# Substitutions in an antibody Fv directed at a colicin E3/pyocin S6 family cytotoxin

The target was a colicin E3/pyocin S6 family cytotoxin from Enterobacterales, and the sequence used may represent a single domain of it.

Target sequence: MAPRGKPPLPAFPDAKTAKKRTPVKGGGTLRSRWKDSKGRIFEWDSQHGTVEMYDRSGRNHLGEFDPVSGVQTKPADPTRRVEK

The binder was an antibody Fv of 229 residues, comprising heavy and light variable domains.

Starting design: VH: EVQLQQSGGELAKPGASVKMSCKSSGYVSEKTYIHWAKQAAGAGLEWIGYINLYNGFTAYNAAFKGKATLAADKSSSTAYMAAAALTSEDSAVYYCARDEDLKMDYWGQGTTLTVSS VL: DVLMTQAPLTLPVSLGDQASISCRSSQALTDDDGESVLEWYLQKPGQSPALLIYKASNRYSGVPDRFSGSGSGTDFTLKISRVEAEDLGVYYCFQDFSVPGTFGGGTKLEIK

Predicted starting complex, target first:
């Protein structure tokens, strides 16, 4: 379940809810999304309880992070991208 | 007005490491980033990376991964750039620039690094 | 990486001339709000770079109105309506819409 606190991502306190773009695997719904003040894109990974971070363009994955601690849990993956 | 004060020039031998600093005046928020850029003599600007002063998040130009390491000390509002395994190709002026509102509107005076041949 | 190509590399002018500098990006710099994520910087001789234009067309505070930026997508232009001596130096376009951030190769504005 995507975080709903204020701020929703305590480690990234300037991140705010953004328009969803990315379908979940299997379809039916869209992933929860946030954007920070630099335009970085965060998407919810319900399987791990983490956020996937992308640059403002959505073309470059920057890693997977714990939304509370900010600890990076997976490295950047150059094959991953999302719609801005 | 924000001011960025960079550390003094460095003279280094090949194979050594250096660490330079960039101290920002003004309030540091979660939106405060320091960019670093390299300018070799007679050359243009080359982006190295940025660091968020608040939480330490970094992004790098792949050309500088393994060469440059960025760090931040939030309590002193200071960003650092370390460069390792120096060669004469690392001789350049290194700039820091503050970005808080999606533009690099404040720049440091530059730190000159000279690596002896 | 987004390649930023500037033209001309050197632009000789007389004081009072109009000057025009081009920057082309290898990928579109348009964000989801339709804004062009493109900046222009001037580095005067012996000085650090200074911001002139952000979001392709917005003049930074204190920048004279003889400077104007235009363009969108992949094609951008900086114009100086009447060049003054204080405008001489090297002009750079810059994007950090896509990581890594990238500068253009620079355009040196100099006196004929």
């Amino acid at each position: 379940m995507a975080p709903r606190g204020k701020p929703p991502l305590p480690a990234f306190p300037d991140a705010k809810t953004a328009k969803k773009r990315t379908p979940v695997k299997g379809g039916g719904t869209l992933r929860s999304r946030w954007k920070d003040s630099k335009g970085r894109i965060f998407e919810w990974d319900s399987q791990h309880g983490t956020v996937e971070m992308y640059d403002r363009s959505g073309r470059n994955h920057l890693g997977e992070f714990d939304p509370v601690s900010g600890v990076q849990t997976k490295p950047a993956d150059p094959t991953r991208r999302v719609e801005k | 007005e924000v001011q960025l004060q960079q550390s003094g020039g460095e003279l280094a031998k090949p194979g050594a490491s250096v660490k330079m600093s960039c101290k920002s005046s003004g309030y540091v928020s979660e939106k405060t980033y320091i960019h670093w850029a390299k300018q070799a003599a007679g050359a243009g600007l080359e982006w190295i990376g940025y660091i968020n002063l608040y939480n330490g998040f970094t992004a790098y130009n792949a050309a500088f991964k393994g060469k440059a390491t960025l760090a931040a000390d939030k309590s002193s509002s200071t960003a650092y750039m370390a460069a390792a395994a120096l060669t004469s190709e690392d001789s350049a002026v290194y700039y820091c620039a503050r970005d808080e509102d999606l533009k690099m509107d404040y720049w440091g005076q530059g730190t000159t690094l000279t690596v002896s041949s | 990486d987004v390649l930023m190509t500037q033209a001309p590399l050197t632009l000789p002018v007389s004081l009072g001339d109009q000057a025009s500098i081009s920057c082309r990006s290898s990928q579109a710099l348009t964000d989801d709000d339709g804004e062009s994520v493109l900046e222009w910087y001037l580095q005067k001789p012996g000085q650090s770079p200074a911001l002139l234009i952000y979001k392709a067309s917005n003049r930074y505070s204190g920048v004279p109105d003889r400077f104007s930026g235009s363009g969108s997508g992949t094609d951008f232009t900086l114009k100086i309506s009447r060049v003054e001596a204080e405008d001489l130096g090297v002009y750079y376009c810059f994007q950090d819409f896509s990581v890594p951030g990238t500068f253009g190769g620079g355009t040196k504005l100099e006196i004929k």

The site on the target combined strand residues K35, R40, M53, D55, L62 and F65 with loop residues P10 to D14, R21, S37, K38, R56, S57, R59, N60 and K84. Numbering is sequential along each chain and follows no antibody scheme. Binder residues are labelled heavy or light, and unlabelled residues belong to the target. Each variant was built on the running best and compared with it. All structures and binding effects described here were computed, and none were measured.

## Heavy Y33N

Heavy Y33N amounted to a large downgrade in predicted binding. The tyrosine, in CDR-H1, had lain against K38 and formed a hydrogen bond with R40. With asparagine, the antibody could not be placed reliably on the target. Asparagine can also form hydrogen bonds, but it is much shorter and has no ring, so the loss of reach or packing surface was a plausible cause. The starting design was retained.

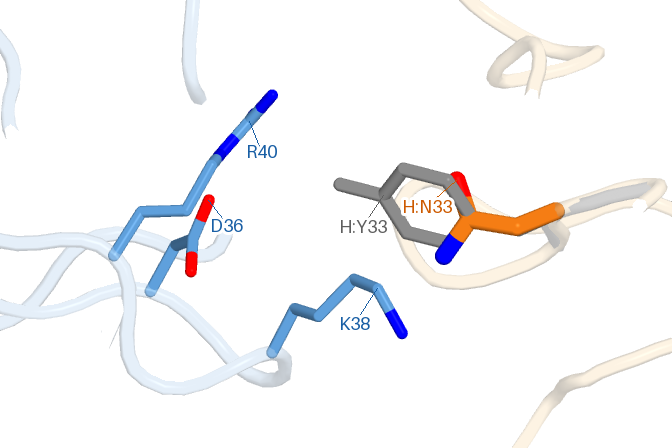
Heavy Y33N laid onto the earlier design's pose, with the old side chain in gray, the new one in orange and target D36, K38 and R40 in blue. These views use one predicted model apiece and draw its polar contacts as dashes; the text counts only contacts that most of the models share.

## Heavy D99Y + light D32E

Introducing heavy D99Y + light D32E sharply lowered the predicted affinity. Heavy D99, in CDR-H3, had formed a salt bridge with K38, while light D32, in CDR-L1, had paired with K35 and rested against K84. The variant yielded no dependable model of the complex. Exchanging a carboxylate for a bulky neutral ring was the more drastic change chemically, but neither substitution was tested alone, so the loss could not be assigned. Both were discarded.

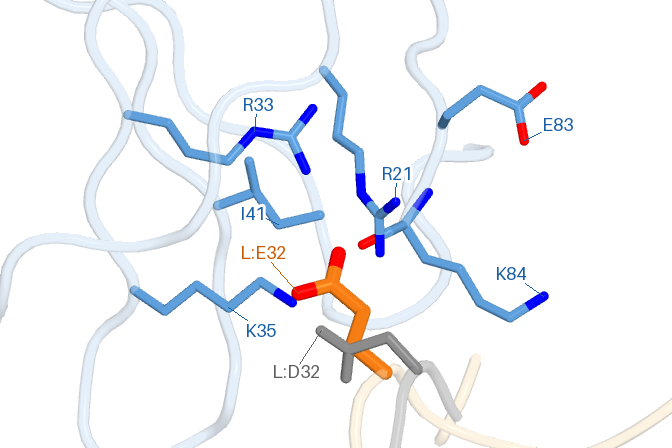
Light D32E laid onto the earlier design's pose, with target R21, R33, K35, I41, E83 and K84.

## Light F97Q

The light F97Q variant was predicted to associate with the target far less readily than the running best. This CDR-L3 phenylalanine had packed against R56 and S57, and its backbone had been hydrogen bonded to that of S57. With glutamine, the binding orientation became uncertain. Glutamine has the same backbone groups, which suggested that the ring itself helped to seat the loop. The phenylalanine was kept.

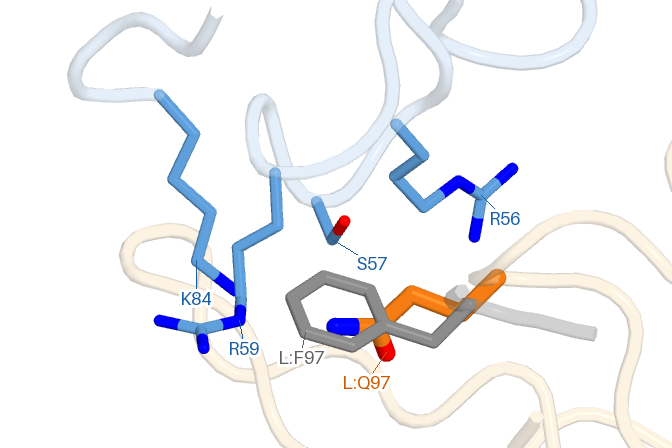
Light F97Q beside target R56, S57, R59 and K84.

## Heavy N52D

Heavy N52D merited attention because it improved predicted binding. The asparagine, in CDR-H2, had made no consistent contact with the target, whereas the aspartate formed a salt bridge with R40. The side chains are almost the same shape, so the substitution supplied a partner for the arginine without adding bulk. Heavy F57 ceased to pack against R40, but the new interaction appeared to outweigh that loss. This variant became the running best.

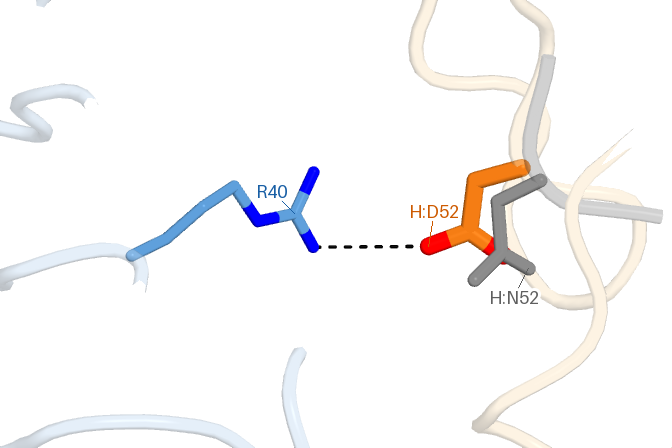
Heavy N52D with target R40.

## Light F97W

The light F97W variant was expected to bind much less strongly. Tryptophan preserved the aromatic character of the residue that lay against R56 and S57, yet no trustworthy bound arrangement emerged. Taken with the glutamine result, this suggested that the position was sensitive to size and shape as well as to polarity, and that the larger indole could not be accommodated. The substitution was not adopted.

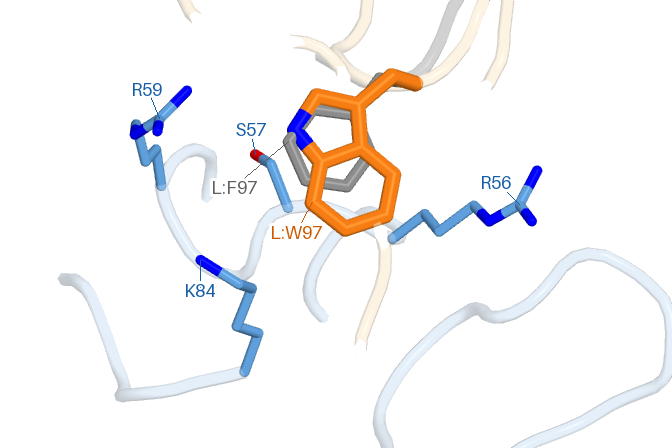
Light F97W beside target R56, S57, R59 and K84.

## Light T30D

When light T30D was assessed, the binder outperformed the running best in predicted binding. The threonine, in CDR-L1, had only grazed K84, the last residue of the target sequence. The aspartate formed a hydrogen bond to K84 through its own backbone. Because that bond did not involve the new carboxylate, the benefit may have come from a small adjustment of the loop, or from added negative charge near a basic surface. Light T30D was carried forward alongside heavy N52D.

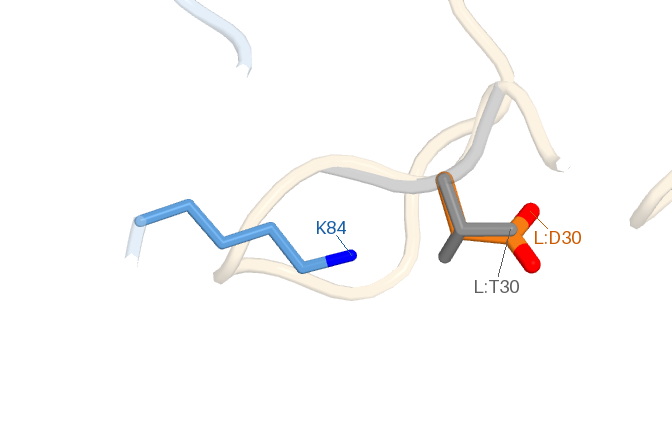
Light T30D with target K84.

## Heavy D52Q

Heavy D52Q was best regarded as neutral for predicted binding. The salt bridge from the aspartate to R40 gave way to a hydrogen bond from the glutamine. A formal charge therefore seemed dispensable, provided that the side chain engaged the arginine. Glutamine may have succeeded where the original asparagine had not because it reaches further. With no gain from the exchange, the aspartate stayed.

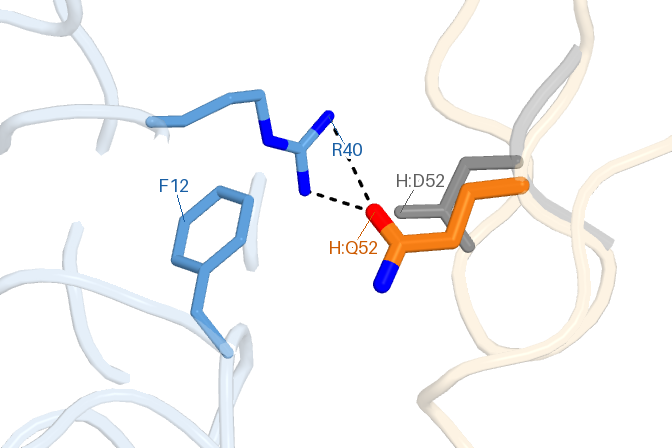
Heavy D52Q with target F12 and R40.

## Heavy D99E

Introducing heavy D99E left the predicted affinity about where it was. Glutamate maintained the salt bridge that aspartate had made with K38, and heavy Y50 gained a hydrogen bond to R40 without a clear overall benefit. The flexibility of lysine may have allowed it to meet a carboxylate of either length. The running best was unchanged.

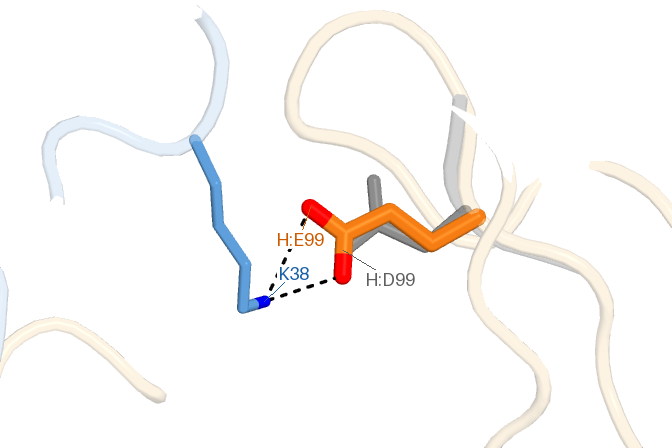
Heavy D99E with target K38.

## Heavy F57L

In the models, the heavy F57L variant associated far less readily than the running best. The phenylalanine, in CDR-H2, had covered a hydrophobic patch formed by the strand residues M53, L62 and F65. Leucine kept the contact with F65 and touched F12, but no longer reached M53 or L62. Hydrophobicity alone was apparently insufficient, perhaps because a smaller, branched side chain could not span the patch as a flat ring did. The variant was set aside.

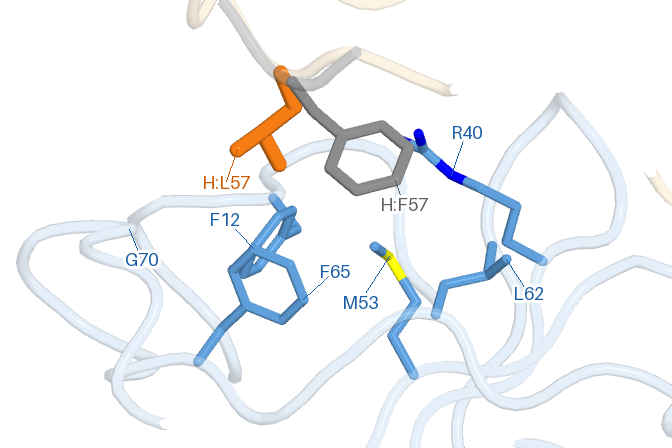
Heavy F57L among target F12, R40, M53, L62, F65 and G70.

## Heavy F57W

Heavy F57W was instructive because it severely impaired predicted binding. Tryptophan retained the packing against M53 and F65 and added R40, but lost L62. Both the smaller and the larger replacement had thus given up L62, which suggested that a close fit across the whole patch mattered more than side-chain area. Phenylalanine remained at this position.

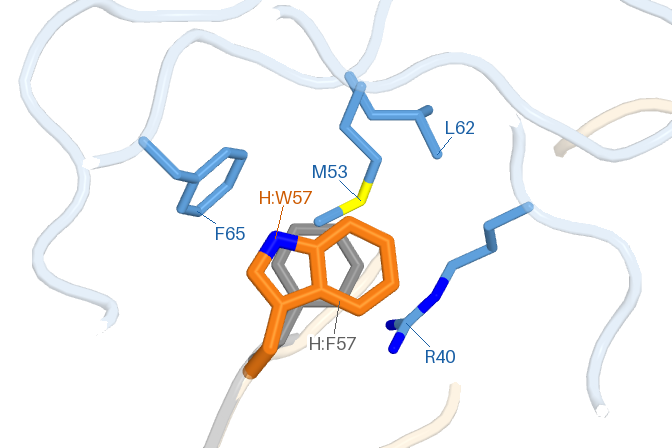
Heavy F57W among target R40, M53, L62 and F65.

## Heavy E30P

The heavy E30P variant was expected to bind about as strongly as the running best. In CDR-H1, proline lay against P13 and D14 just as glutamate had. Removing a negative charge next to D14 brought no evident benefit, and constraining the backbone carried no evident cost, so this contact seemed to depend little on side-chain chemistry. The glutamate was left in place.

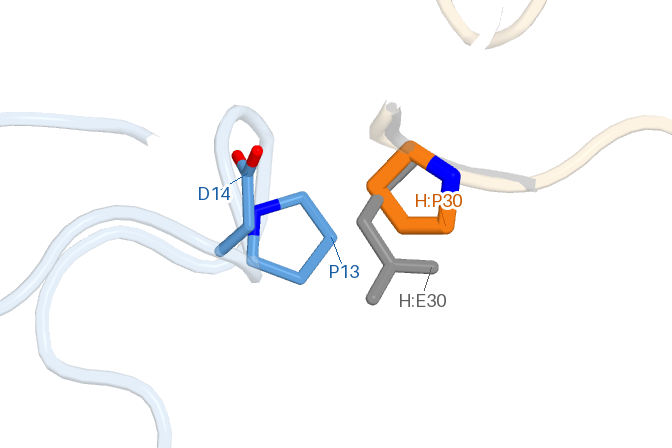
Heavy E30P against target P13 and D14.

## Heavy L102Y

On assessment of heavy L102Y, the binder fell far short of the running best in predicted binding. The leucine, in CDR-H3, had packed against K38. Tyrosine kept that contact, extended to S37 and R56, and formed a hydrogen bond to the backbone of S37. These added contacts did not explain the decline. One possibility was that the ring crowded the surroundings of K38, where heavy D99 and light D96 both made salt bridges. The leucine was retained.

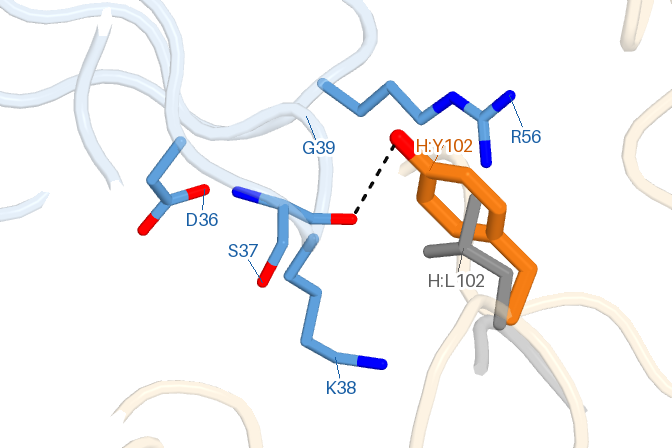
Heavy L102Y with target D36, S37, K38, G39 and R56.

## Heavy Y54H + light V37W

Heavy Y54H + light V37W represented a large predicted downgrade. Heavy Y54, in CDR-H2, had rested on P13, and light V37, in CDR-L1, on R56. With both replaced, the position of the antibody on the target could not be established with confidence. A smaller, more polar ring against the proline or much greater bulk against the arginine might have been responsible, and this variant could not distinguish between them. Neither substitution was kept.

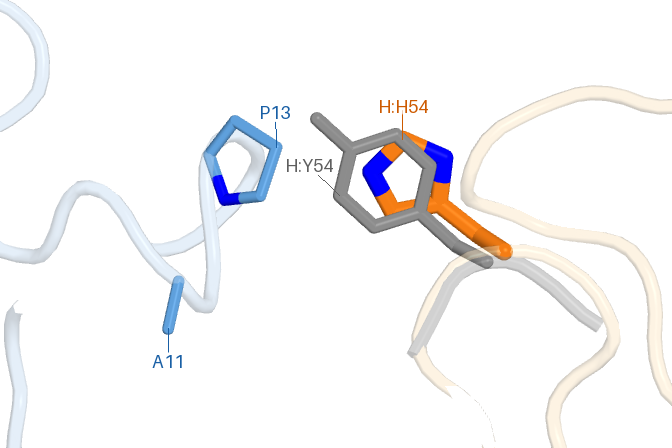
Heavy Y54H with target A11 and P13.

## Heavy Y33F + light D96E

Introducing heavy Y33F + light D96E raised the predicted affinity. Heavy F33 packed against K38 and R40 as the tyrosine had in the running best, although the hydrogen bond to R40 disappeared with the hydroxyl. In CDR-L3, light E96 preserved the salt bridge to K38 that the aspartate had made.

No new contact accounted for the gain, and the substitutions were not separated, so neither could be credited individually. Set beside heavy Y33N, however, the result suggested that the ring mattered more than the hydroxyl, at least once heavy D52 was present to engage R40. Both substitutions entered the running best.

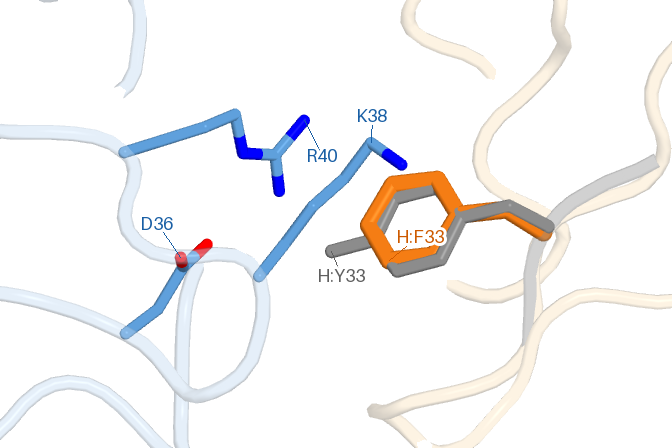
Heavy Y33F with target D36, K38 and R40.

## Light V37W

Carrying light V37W as its only new substitution, the binder was predicted to associate less readily than the running best. Tryptophan packed against R56 as valine had, but light D31 lost its salt bridge to that arginine. Light D32 gained one with R21, which apparently did not compensate. The indole may have disturbed the pairing between CDR-L1 and R56. It could also have contributed to the earlier loss with heavy Y54H, although the background had since changed. The valine was kept.

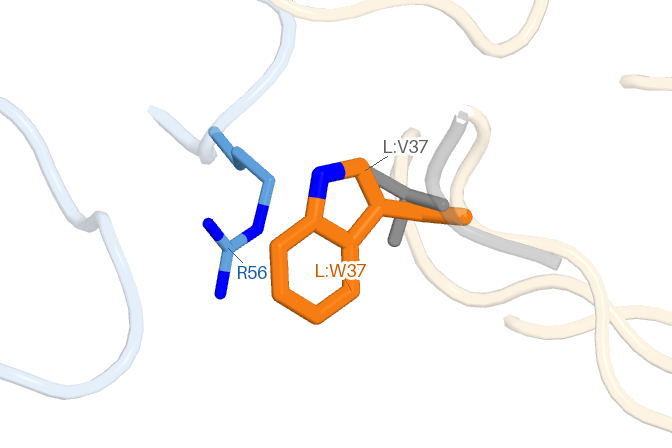
Light V37W against target R56.

## Heavy Y54H + light V99L

Heavy Y54H + light V99L was of interest because it left predicted binding essentially unmoved. Histidine rested on P13 as tyrosine had, although the neighbouring heavy N55 lost its hydrogen bond to the backbone of A11. In CDR-L3, leucine preserved the valine's packing against D55 and the hydrogen bonds from its backbone to D55 and N60, and additionally reached L62. Either both substitutions were tolerated or their effects cancelled. The pair was not carried forward.

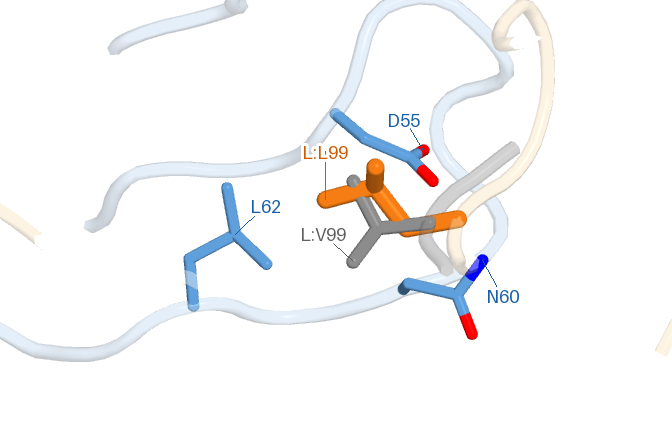
Light V99L, from the paired variant, with target D55, N60 and L62.

## Light V99L

The light V99L variant was likewise expected to bind about as strongly as the running best. Leucine again kept the interactions with D55 and N60 and added packing against L62, to no clear advantage. The position may have contributed mainly through its backbone, which either side chain could support. Since the outcome was similar with and without heavy Y54H, the histidine also appeared roughly neutral in this background. The running best stood.

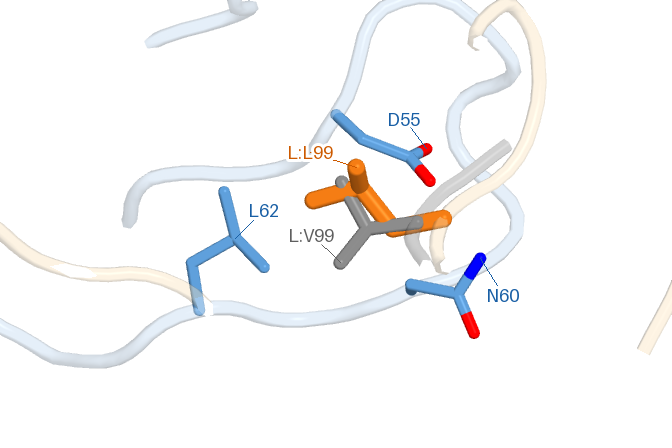
Light V99L alone, with target D55, N60 and L62.

## The final design and the preferences of the target

The best design overall carried heavy Y33F + heavy N52D + light T30D + light D96E. Its interface was modelled with confidence, and its predicted binding was far better than that of the starting design.

Final design: VH: EVQLQQSGGELAKPGASVKMSCKSSGYVSEKTFIHWAKQAAGAGLEWIGYIDLYNGFTAYNAAFKGKATLAADKSSSTAYMAAAALTSEDSAVYYCARDEDLKMDYWGQGTTLTVSS VL: DVLMTQAPLTLPVSLGDQASISCRSSQALDDDDGESVLEWYLQKPGQSPALLIYKASNRYSGVPDRFSGSGSGTDFTLKISRVEAEDLGVYYCFQEFSVPGTFGGGTKLEIK

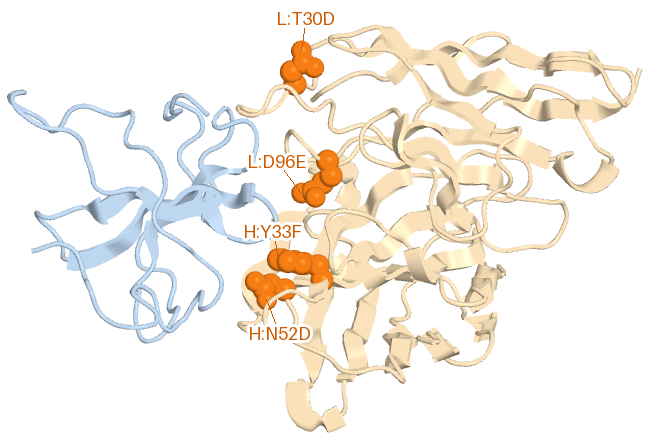
The whole final complex, with the target in pale blue, the binder in pale orange and the side chains that differ from the start as orange spheres.

The predictions favored a binder that met the basic residues of this site with acidic or polar side chains. K38 was held by heavy D99 and light E96, with either acid accepted at heavy 99. R40 was served comparably by aspartate or glutamine at heavy 52. In CDR-L1, light D31 paired with R56 and light D32 with K35, while aspartate was preferred to threonine at light 30, beside K84.

Packing positions were more exacting. The models favored phenylalanine at heavy 57, over M53, L62 and F65, and at light 97, against R56 and S57. Heavy 33 appeared to need an aromatic ring against K38 and R40. There was more latitude at heavy 30 and heavy 54, near P13, and at light 99, whose backbone bound D55 and N60.

The predictions argued against removing the rings at heavy 33, heavy 57 and light 97. They also disfavored added bulk in the form of tryptophan at heavy 57, light 37 or light 97, or tyrosine at heavy 102, even where it created new contacts. Overall, they favored conservative adjustments around the target's lysines and arginines that left the fit of the phenylalanines undisturbed.